Target, a bacterial DUF2442 domain-containing protein: MSTVVNSESRMMTVKVTEDLIVAELEDGRIISVPLAWSWRLSEATPQQRNNFELIGNGVGAHWPDVDEDISVHGMLHGMPAVPPKKQAS

Starting antibody Fv, numbered sequentially along each chain: VH: QVQLVQSGAEVKKPGASVKVSCKASGYTFTKRNINWMRQAPGQGLEWMGWIFAGDGDATYADKFQGRVTFTLDTSISTAYMELSRLRSDDTAVYYCARKDSEQGTGQAFGIWGQGTLVTVSS VL: DVVMTQSPLSLPVTLGQPASISCRSSQSLETLFGTNYLHWYLQKPGQSPQLLIYEASNRASGVPDRFSGSGSGTDFTLKISRVEAEDVGVYYCMQSLYMRRTFGQGTKLEIK

Predicted structure:
């Protein structure tokens, strides 16, 4: 069995930069995806990008101002969490 | 203005349950977490967990796992905390709180309910 | 759990004099991007806690500029440049980086 980087590892915090969505996980990993994966965050102001709520058991984050969700599972696998959230096209 | 208004004080016997309400106003309730803290008389603050009002997913501090349940009634913008199997050391003021909507608060709790005293005595 | 340790636990201060409160965490609270998820609260007698300082050094809305926060990583300080009677209460630091949010023990500030 491969040592799966645990999808149960929780997001401690998330930062949206000009190019990336970067998550720091409780197990010490730092993971990132291109900002372009989220057209809603791409069009958001820096203030809107900073305004997030961690959700669930830390499985992801929600940005109320732009109604976006990003999950640890989605960042690791390039797919929405189950049940899927609307993805930016 | 954003407000969190809690239910009134409760007196309970050991072994009973208590359900504290937290009614939100001034914002879209389903877009935010509600956090719960408590403070025993003369003691410090203790985080109990949170619930996301958008989907009802809750996270509990280990100390309270199995005894506390967070629920919602989104039709009246209200969160609930129920603590079961009460003991005398559960006597405390219970607070709901949420993140301030100001940018960059680092998940700090900027908006607090007024507190609900729960007294557990035999 | 991240342990938050405040010093002192009791702080008698003469009106108009400065006060300083230390908070130390058992884990670094600094993110990759330099943000420190350390916050300060004041609980005045008979009131709910109120946010004073967020992210180590930023004053919350309506907080007088005599309050300032500093520090990073594991060591943080709250300073009051000139203590006023309305500053009486218990001061708490709180970390929000790790999922289980934890508070310091509190520092009771009193006018002597």
């Amino acid at each position: 069995m491969s040592t799966v980087v645990n999808s149960e590892s929780r997001m401690m915090t998330v930062k949206v930069t000009e190019d990336l969505i970067v998550a720091e996980l409780e197990d010490g990993r730092i993971i990132s995806v291109p900002l372009a994966w989220s057209w809603r965050l791409s069009e958001a102001t820096p203030q809107q990008r900073n305004n997030f709520e961690l959700i669930g058991n830390g499985v992801g984050a929600h940005w109320p101002d732009v109604d976006e969700d990003i999950s640890v599972h989605g960042m690791l696998h390039g797919m929405p969490a189950v049940p899927p959230k609307k993805q930016a096209s | 203005q954003v407000q969190l208004v809690q239910s009134g004080a409760e007196v309970k016997k050991p072994g009973a349950s208590v359900k504290v309400s937290c009614k939100a106003s001034g914002y879209t309730f389903t877009k935010r977490n509600i956090n719960w803290m408590r403070q025993a008389p003369g003691q410090g603050l203790e985080w109990m967990g949170w619930i996301f009002a958008g989907d009802g997913d809750a996270t509990y501090a280990d100390k309270f796992q199995g005894r506390v349940t967070f629920t919602l009634d989104t039709s009246i913008s209200t969160a609930y905390m129920e603590l079961s199997r009460l003991r005398s050391d559960d006597t405390a003021v219970y607070y709901c709180a949420r993140k301030d909507s100001e940018q960059g608060t680092g998940q700090a709790f900027g908006i607090w309910g007024q507190g609900t005293l729960v007294t557990v005595s035999s | 759990d991240v342990v938050m340790t405040q010093s002192p636990l009791s702080l008698p201060v003469t009106l108009g004099q400065p006060a300083s409160i230390s908070c130390r965490s058992s884990q670094s609270l600094e993110t990759l991007f330099g943000t420190n998820y350390l916050h300060w609260y004041l609980q005045k007698p008979g009131q709910s806690p109120q946010l004073l300082i967020y992210e180590a050094s930023n004053r919350a809305s309506g907080v007088p500029d005599r309050f300032s926060g500093s520090g990073s990583g594991t060591d943080f300080t709250l300073k009051i440049s000139r203590v006023e009677a309305e500053d009486v209460g218990v001061y708490y630091c709180m970390q929000s980086l790790y999922m289980r949010r934890t508070f310091g023990q509190g520092t009771k500030l009193e006018i002597k």

All structures and outcomes described here were computed predictions, and none was measured in an experiment.

## Variant 1: light 99

Light M99->Y ranked far lower than the starting design. In CDR-L3, the methionine had rested against target loop residues N57 and G58. The variant could not be placed reliably, so crowding by the rigid ring was only a possible cause.

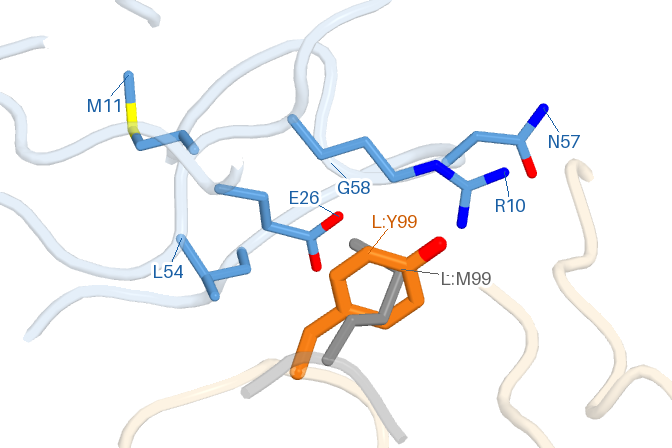
Light M99->Y laid onto the parent's pose near target N57 and G58, with the old side chain gray, the new one orange and target residues blue. Only one of the repeated predictions is pictured each time, with dashes for its possible hydrogen bonds; the discussion ignores those that don't recur across predictions.

## Variant 2: heavy 103

With heavy Q103->R, predicted binding was much weaker. The CDR-H3 glutamine had lain against target Q47. A longer, charged side chain may have fitted poorly there, but no dependable pose emerged to show it.

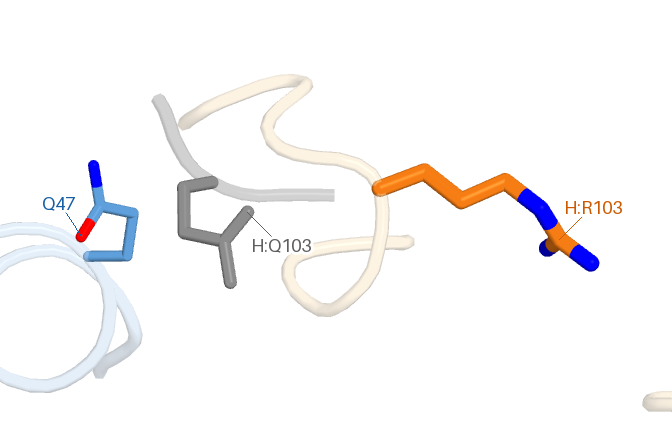
Heavy Q103->R overlaid on the parent's pose beside target Q47.

## Variant 3: heavy 32 and 107

Heavy R32->Y with heavy Q107->D had a large negative predicted effect. The CDR-H1 arginine had formed a salt bridge with target E53 and a hydrogen bond to target N51, while the CDR-H3 glutamine had bonded to the backbone of target F52. Removing a positive charge and adding a negative one plausibly disfavored this acidic site, although the pose was uncertain and neither mutation was tested alone.

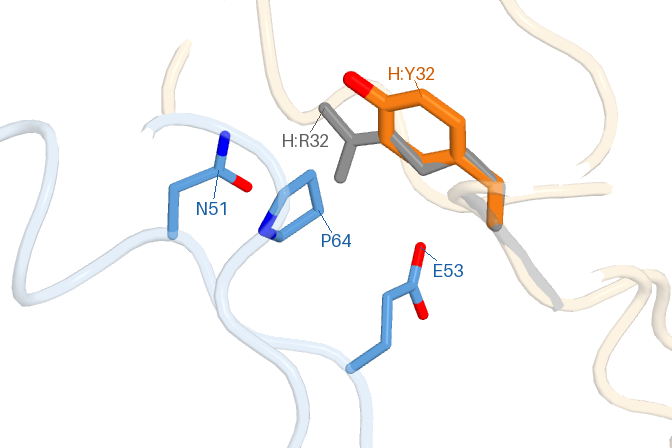
Heavy R32->Y laid onto the parent's pose near target N51, E53 and P64.

## Variant 4: light 99

Light M99->L ranked higher and became the parent. Leucine kept the contact with target N57, gave up target G58 and reached target R10 and E26. Its branched shape apparently suited the space between these loops, even though heavy K99 lost a hydrogen bond to target N51.

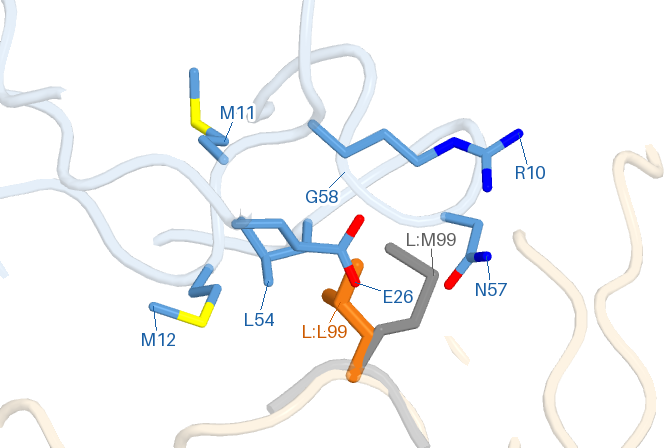
Light M99->L among target R10, E26, N57 and G58.

## Variant 5: heavy 52 and 105

Pairing heavy F52->Q with heavy T105->L made predicted binding far weaker. The CDR-H2 phenylalanine had covered target I55 and H62, and the CDR-H3 threonine had touched target N50. Lost aromatic packing was one plausible reason, but the pair gave no trustworthy pose and their effects could not be separated.

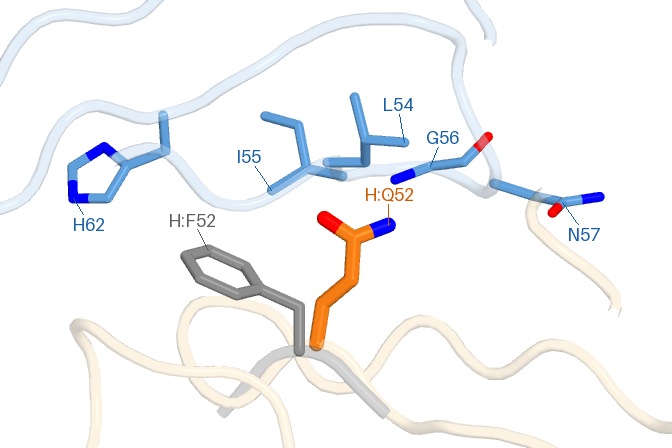
Heavy F52->Q overlaid on the parent's pose near target I55 and H62.

## Variant 6: heavy 56 and light 35

For heavy G56->A with light T35->E, the predicted effect was positive, and both were carried forward. Heavy 56 had no consistent target contact before or after. Light 35, in CDR-L1, went from none to a salt bridge with target K15. That charge pairing seemed the likelier contributor, though it was never isolated. Elsewhere, heavy K99 regained its bond to target N51.

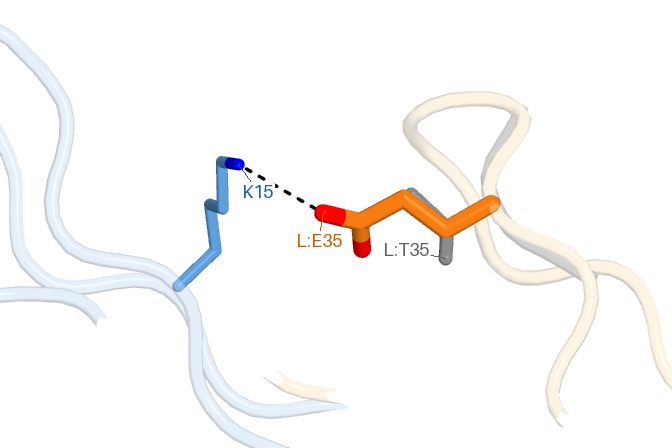
Light T35->E beside target K15.

## Variant 7: heavy 52 and light 33

Heavy F52->Y plus light F33->H ranked far below the parent. The heavy ring had contacted target I55 and H62, and the light ring, in CDR-L1, had lain across target K15, T17 and V22. Both mutations added polarity where nonpolar packing may have been needed, but the variant's placement was too uncertain to tell.

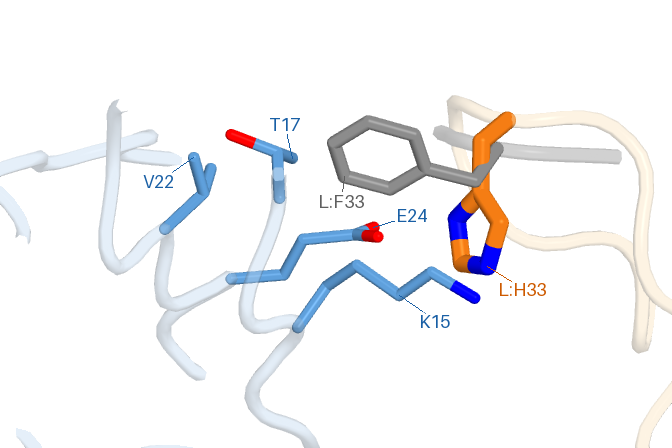
Light F33->H laid onto the parent's pose near target K15, T17 and V22.

## Variant 8: heavy 32 and 57

Heavy R32->T with heavy D57->N greatly weakened predicted binding. Threonine could not replace the arginine's salt bridge to target E53, and the CDR-H2 aspartate had hydrogen-bonded to the backbone of target G56. No reliable pose was found. As in variant 3, a second mutation obscured the cost of losing heavy R32.

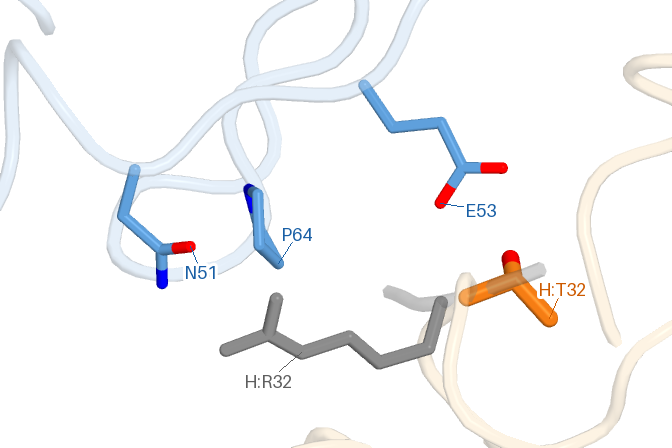
Heavy R32->T with target N51, E53 and P64.

## Variant 9: heavy 31

Heavy K31->D gave stronger predicted binding and was kept. The CDR-H1 lysine had hydrogen-bonded to the backbone of target P64. Aspartate still touched that proline but bonded to target H62 instead, suggesting that a short hydrogen-bond acceptor suited the spot. The gain came despite losses nearby, including the bond from heavy D57 to target G56.

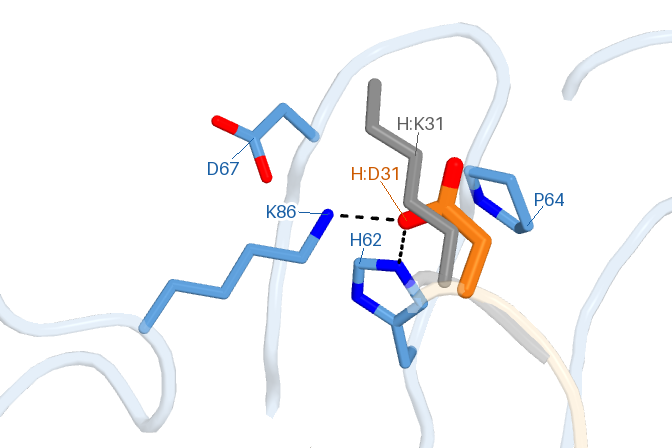
Heavy K31->D near target H62, P64, D67 and K86.

## Variant 10: heavy 31 and 32

Together, heavy D31->P and heavy R32->K ranked lower. Proline touched target H62 without a hydrogen bond. Lysine stayed against target E53 but lost the salt bridge and the bond to target N51. Beside proline, at least, a positive charge alone did not reproduce arginine's interactions.

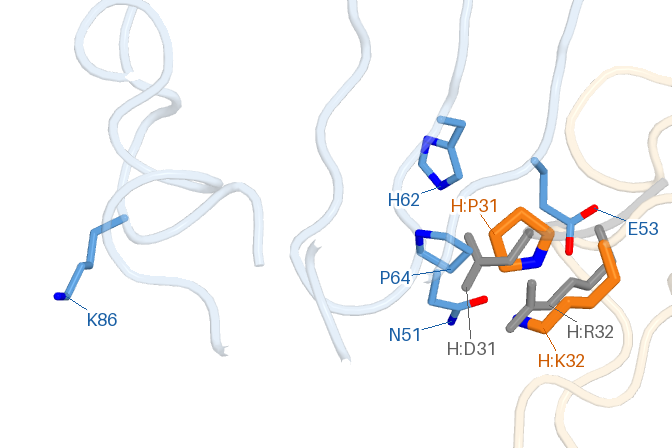
Heavy D31->P and R32->K near target N51, E53 and H62.

## Variant 11: light 32 and 99

The predicted effect of light L32->Y with light L99->Q was strongly negative. Tyrosine kept the backbone hydrogen bond to target E24 and the contact with target I30, but no longer packed against that glutamate. Glutamine traded much of leucine's packing for hydrogen bonds to target E26 and the backbones of target M11 and N57. Those bonds may not have repaid the cost of burying an amide, though either mutation could have caused the drop.

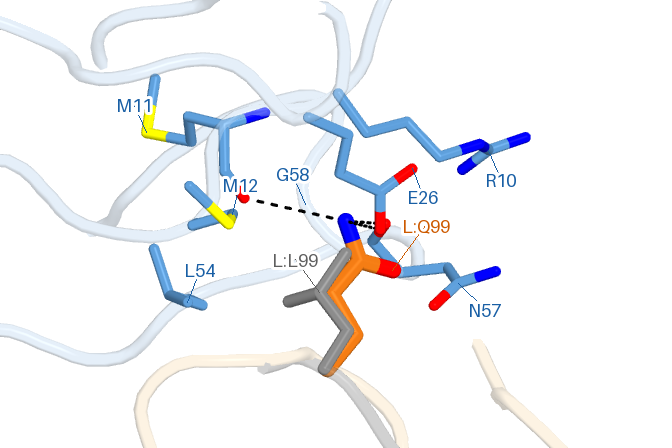
Light L99->Q among target M11, E26 and N57.

## Variant 12: light 96 and 97

Light S96->T with light L97->F ranked higher, and both entered the parent. In CDR-L3, leucine had only grazed target M12 and T13, whereas phenylalanine settled against them. Light L99 also gained contact with target M12. The larger ring probably covered this strand better. Light 96 made no lasting target contact in either form, but an indirect contribution remained possible.

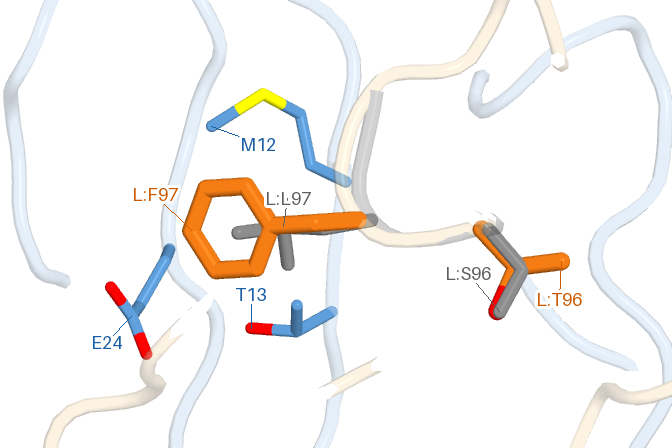
Light L97->F and S96->T near target M12, T13 and E24.

## Variant 13: light 99

After the reversion light L99->M, predicted binding was much weaker. Leucine had touched target R10, M12, E26, N57 and G58, of which methionine kept only R10 and N57. Heavy W50 also lost its hydrogen bond and packing with target N57. As in variant 4, shape appeared to matter beyond hydrophobicity.

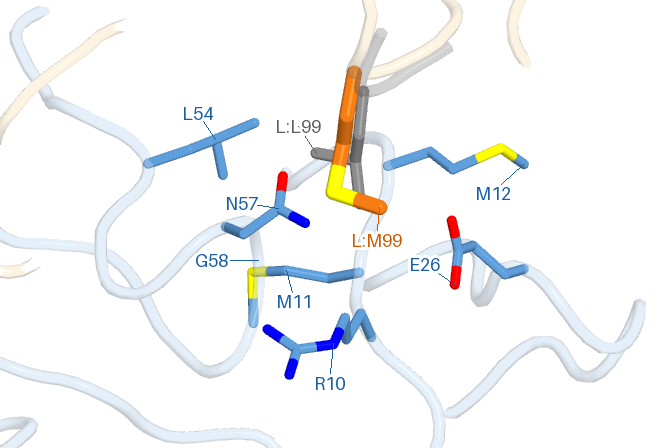
Light L99->M among target R10, M12, E26, N57 and G58.

## Variant 14: light 97 and 98

Light F97->H with light Y98->F had a negative predicted effect. Histidine merely brushed target M12, T13 and E24, while light 98 stayed against target M12 without its hydroxyl. The contacts pointed toward looser packing by the smaller, polar ring at light 97, though neither mutation was tried separately.

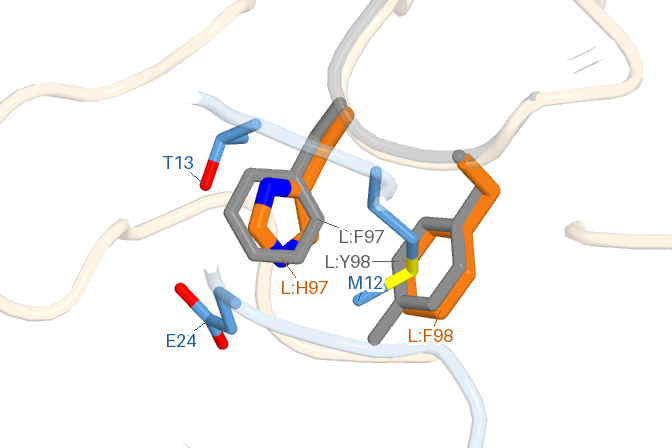
Light F97->H and Y98->F beside target M12, T13 and E24.

## Variant 15: light 33

Light F33->A ranked far lower. The ring had spanned target K15, T17 and V22, but alanine scarcely reached the lysine. The pose shifted, and heavy W50 lost its bond to target N57, suggesting that the ring helped orient the whole Fv.

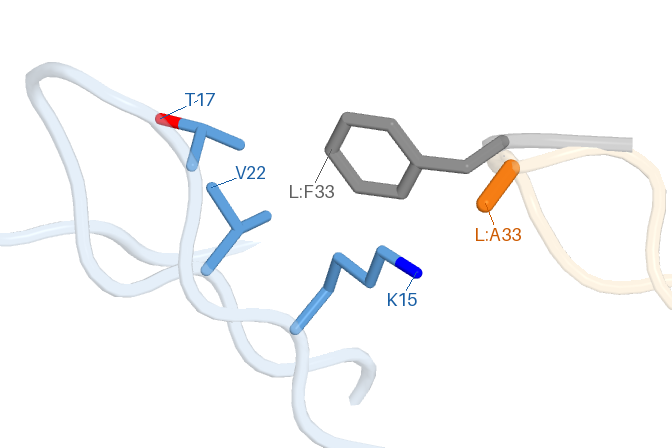
Light F33->A facing target K15, T17 and V22.

## Variant 16: heavy 107 and light 99

With heavy Q107->K and light L99->M, predicted binding was far weaker. Lysine bonded to the backbone of target M12, giving up glutamine's contacts with target F52, and methionine touched only target N57. Light L99->M had already caused a large drop alone, so the lysine's effect remained unknown.

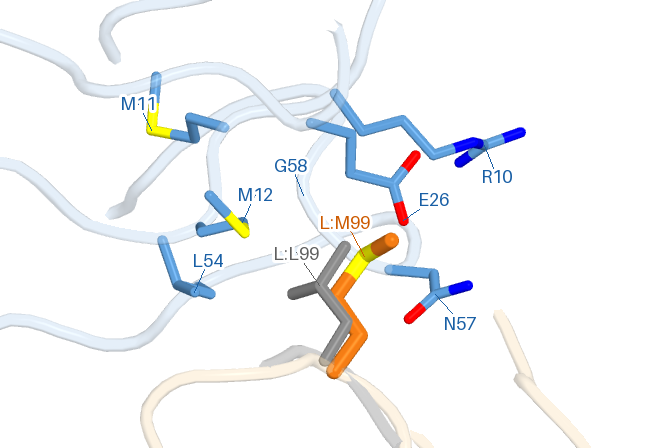
Light L99->M near target R10, M12, E26 and N57.

## Final design

Variant 12 was the best overall and ranked far higher than the start. It carried heavy K31->D and G56->A, with light T35->E, S96->T, L97->F and M99->L.

Its sequence: VH: QVQLVQSGAEVKKPGASVKVSCKASGYTFTDRNINWMRQAPGQGLEWMGWIFAGDADATYADKFQGRVTFTLDTSISTAYMELSRLRSDDTAVYYCARKDSEQGTGQAFGIWGQGTLVTVSS VL: DVVMTQSPLSLPVTLGQPASISCRSSQSLETLFGENYLHWYLQKPGQSPQLLIYEASNRASGVPDRFSGSGSGTDFTLKISRVEAEDVGVYYCMQTFYLRRTFGQGTKLEIK

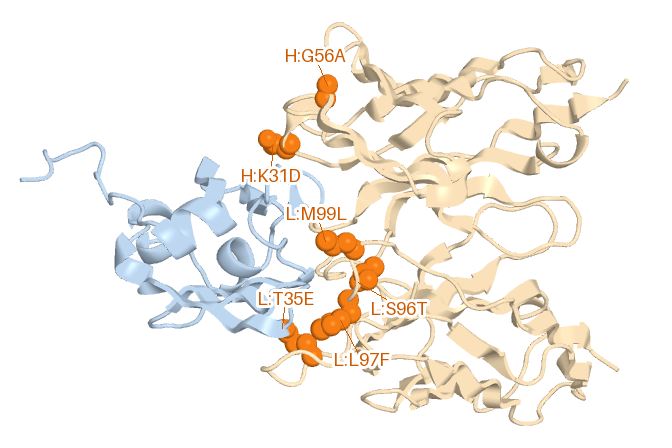
The final complex, with the target pale blue, the binder pale orange and side chains that differ from the start as orange spheres.

## What the predictions favored

On the light chain, the predictions favored close nonpolar packing: F33 over target K15, T17 and V22, F97 against target M12 and T13, and a branched L99 between target R10, E26 and N57. An acidic light E35 complemented target K15. Light E35 and F97 were each favored alongside a second mutation.

On the heavy chain, they favored polar partners: R32 for target N51 and E53, Q107 for the backbone of target F52, and D31 beside target P64, although its bond to target H62 was absent from the final model. Heavy F52 supplied a ring against target I55 and H62. Heavy N33 and W50 contacted the target's E53 to N57 stretch but were never varied.

The clearest choices to avoid were tyrosine or methionine at light 99, alanine at light 33 and arginine at heavy 103. Paired mutations also argued against replacing heavy R32 or making the packing residues more polar, even when new hydrogen bonds formed.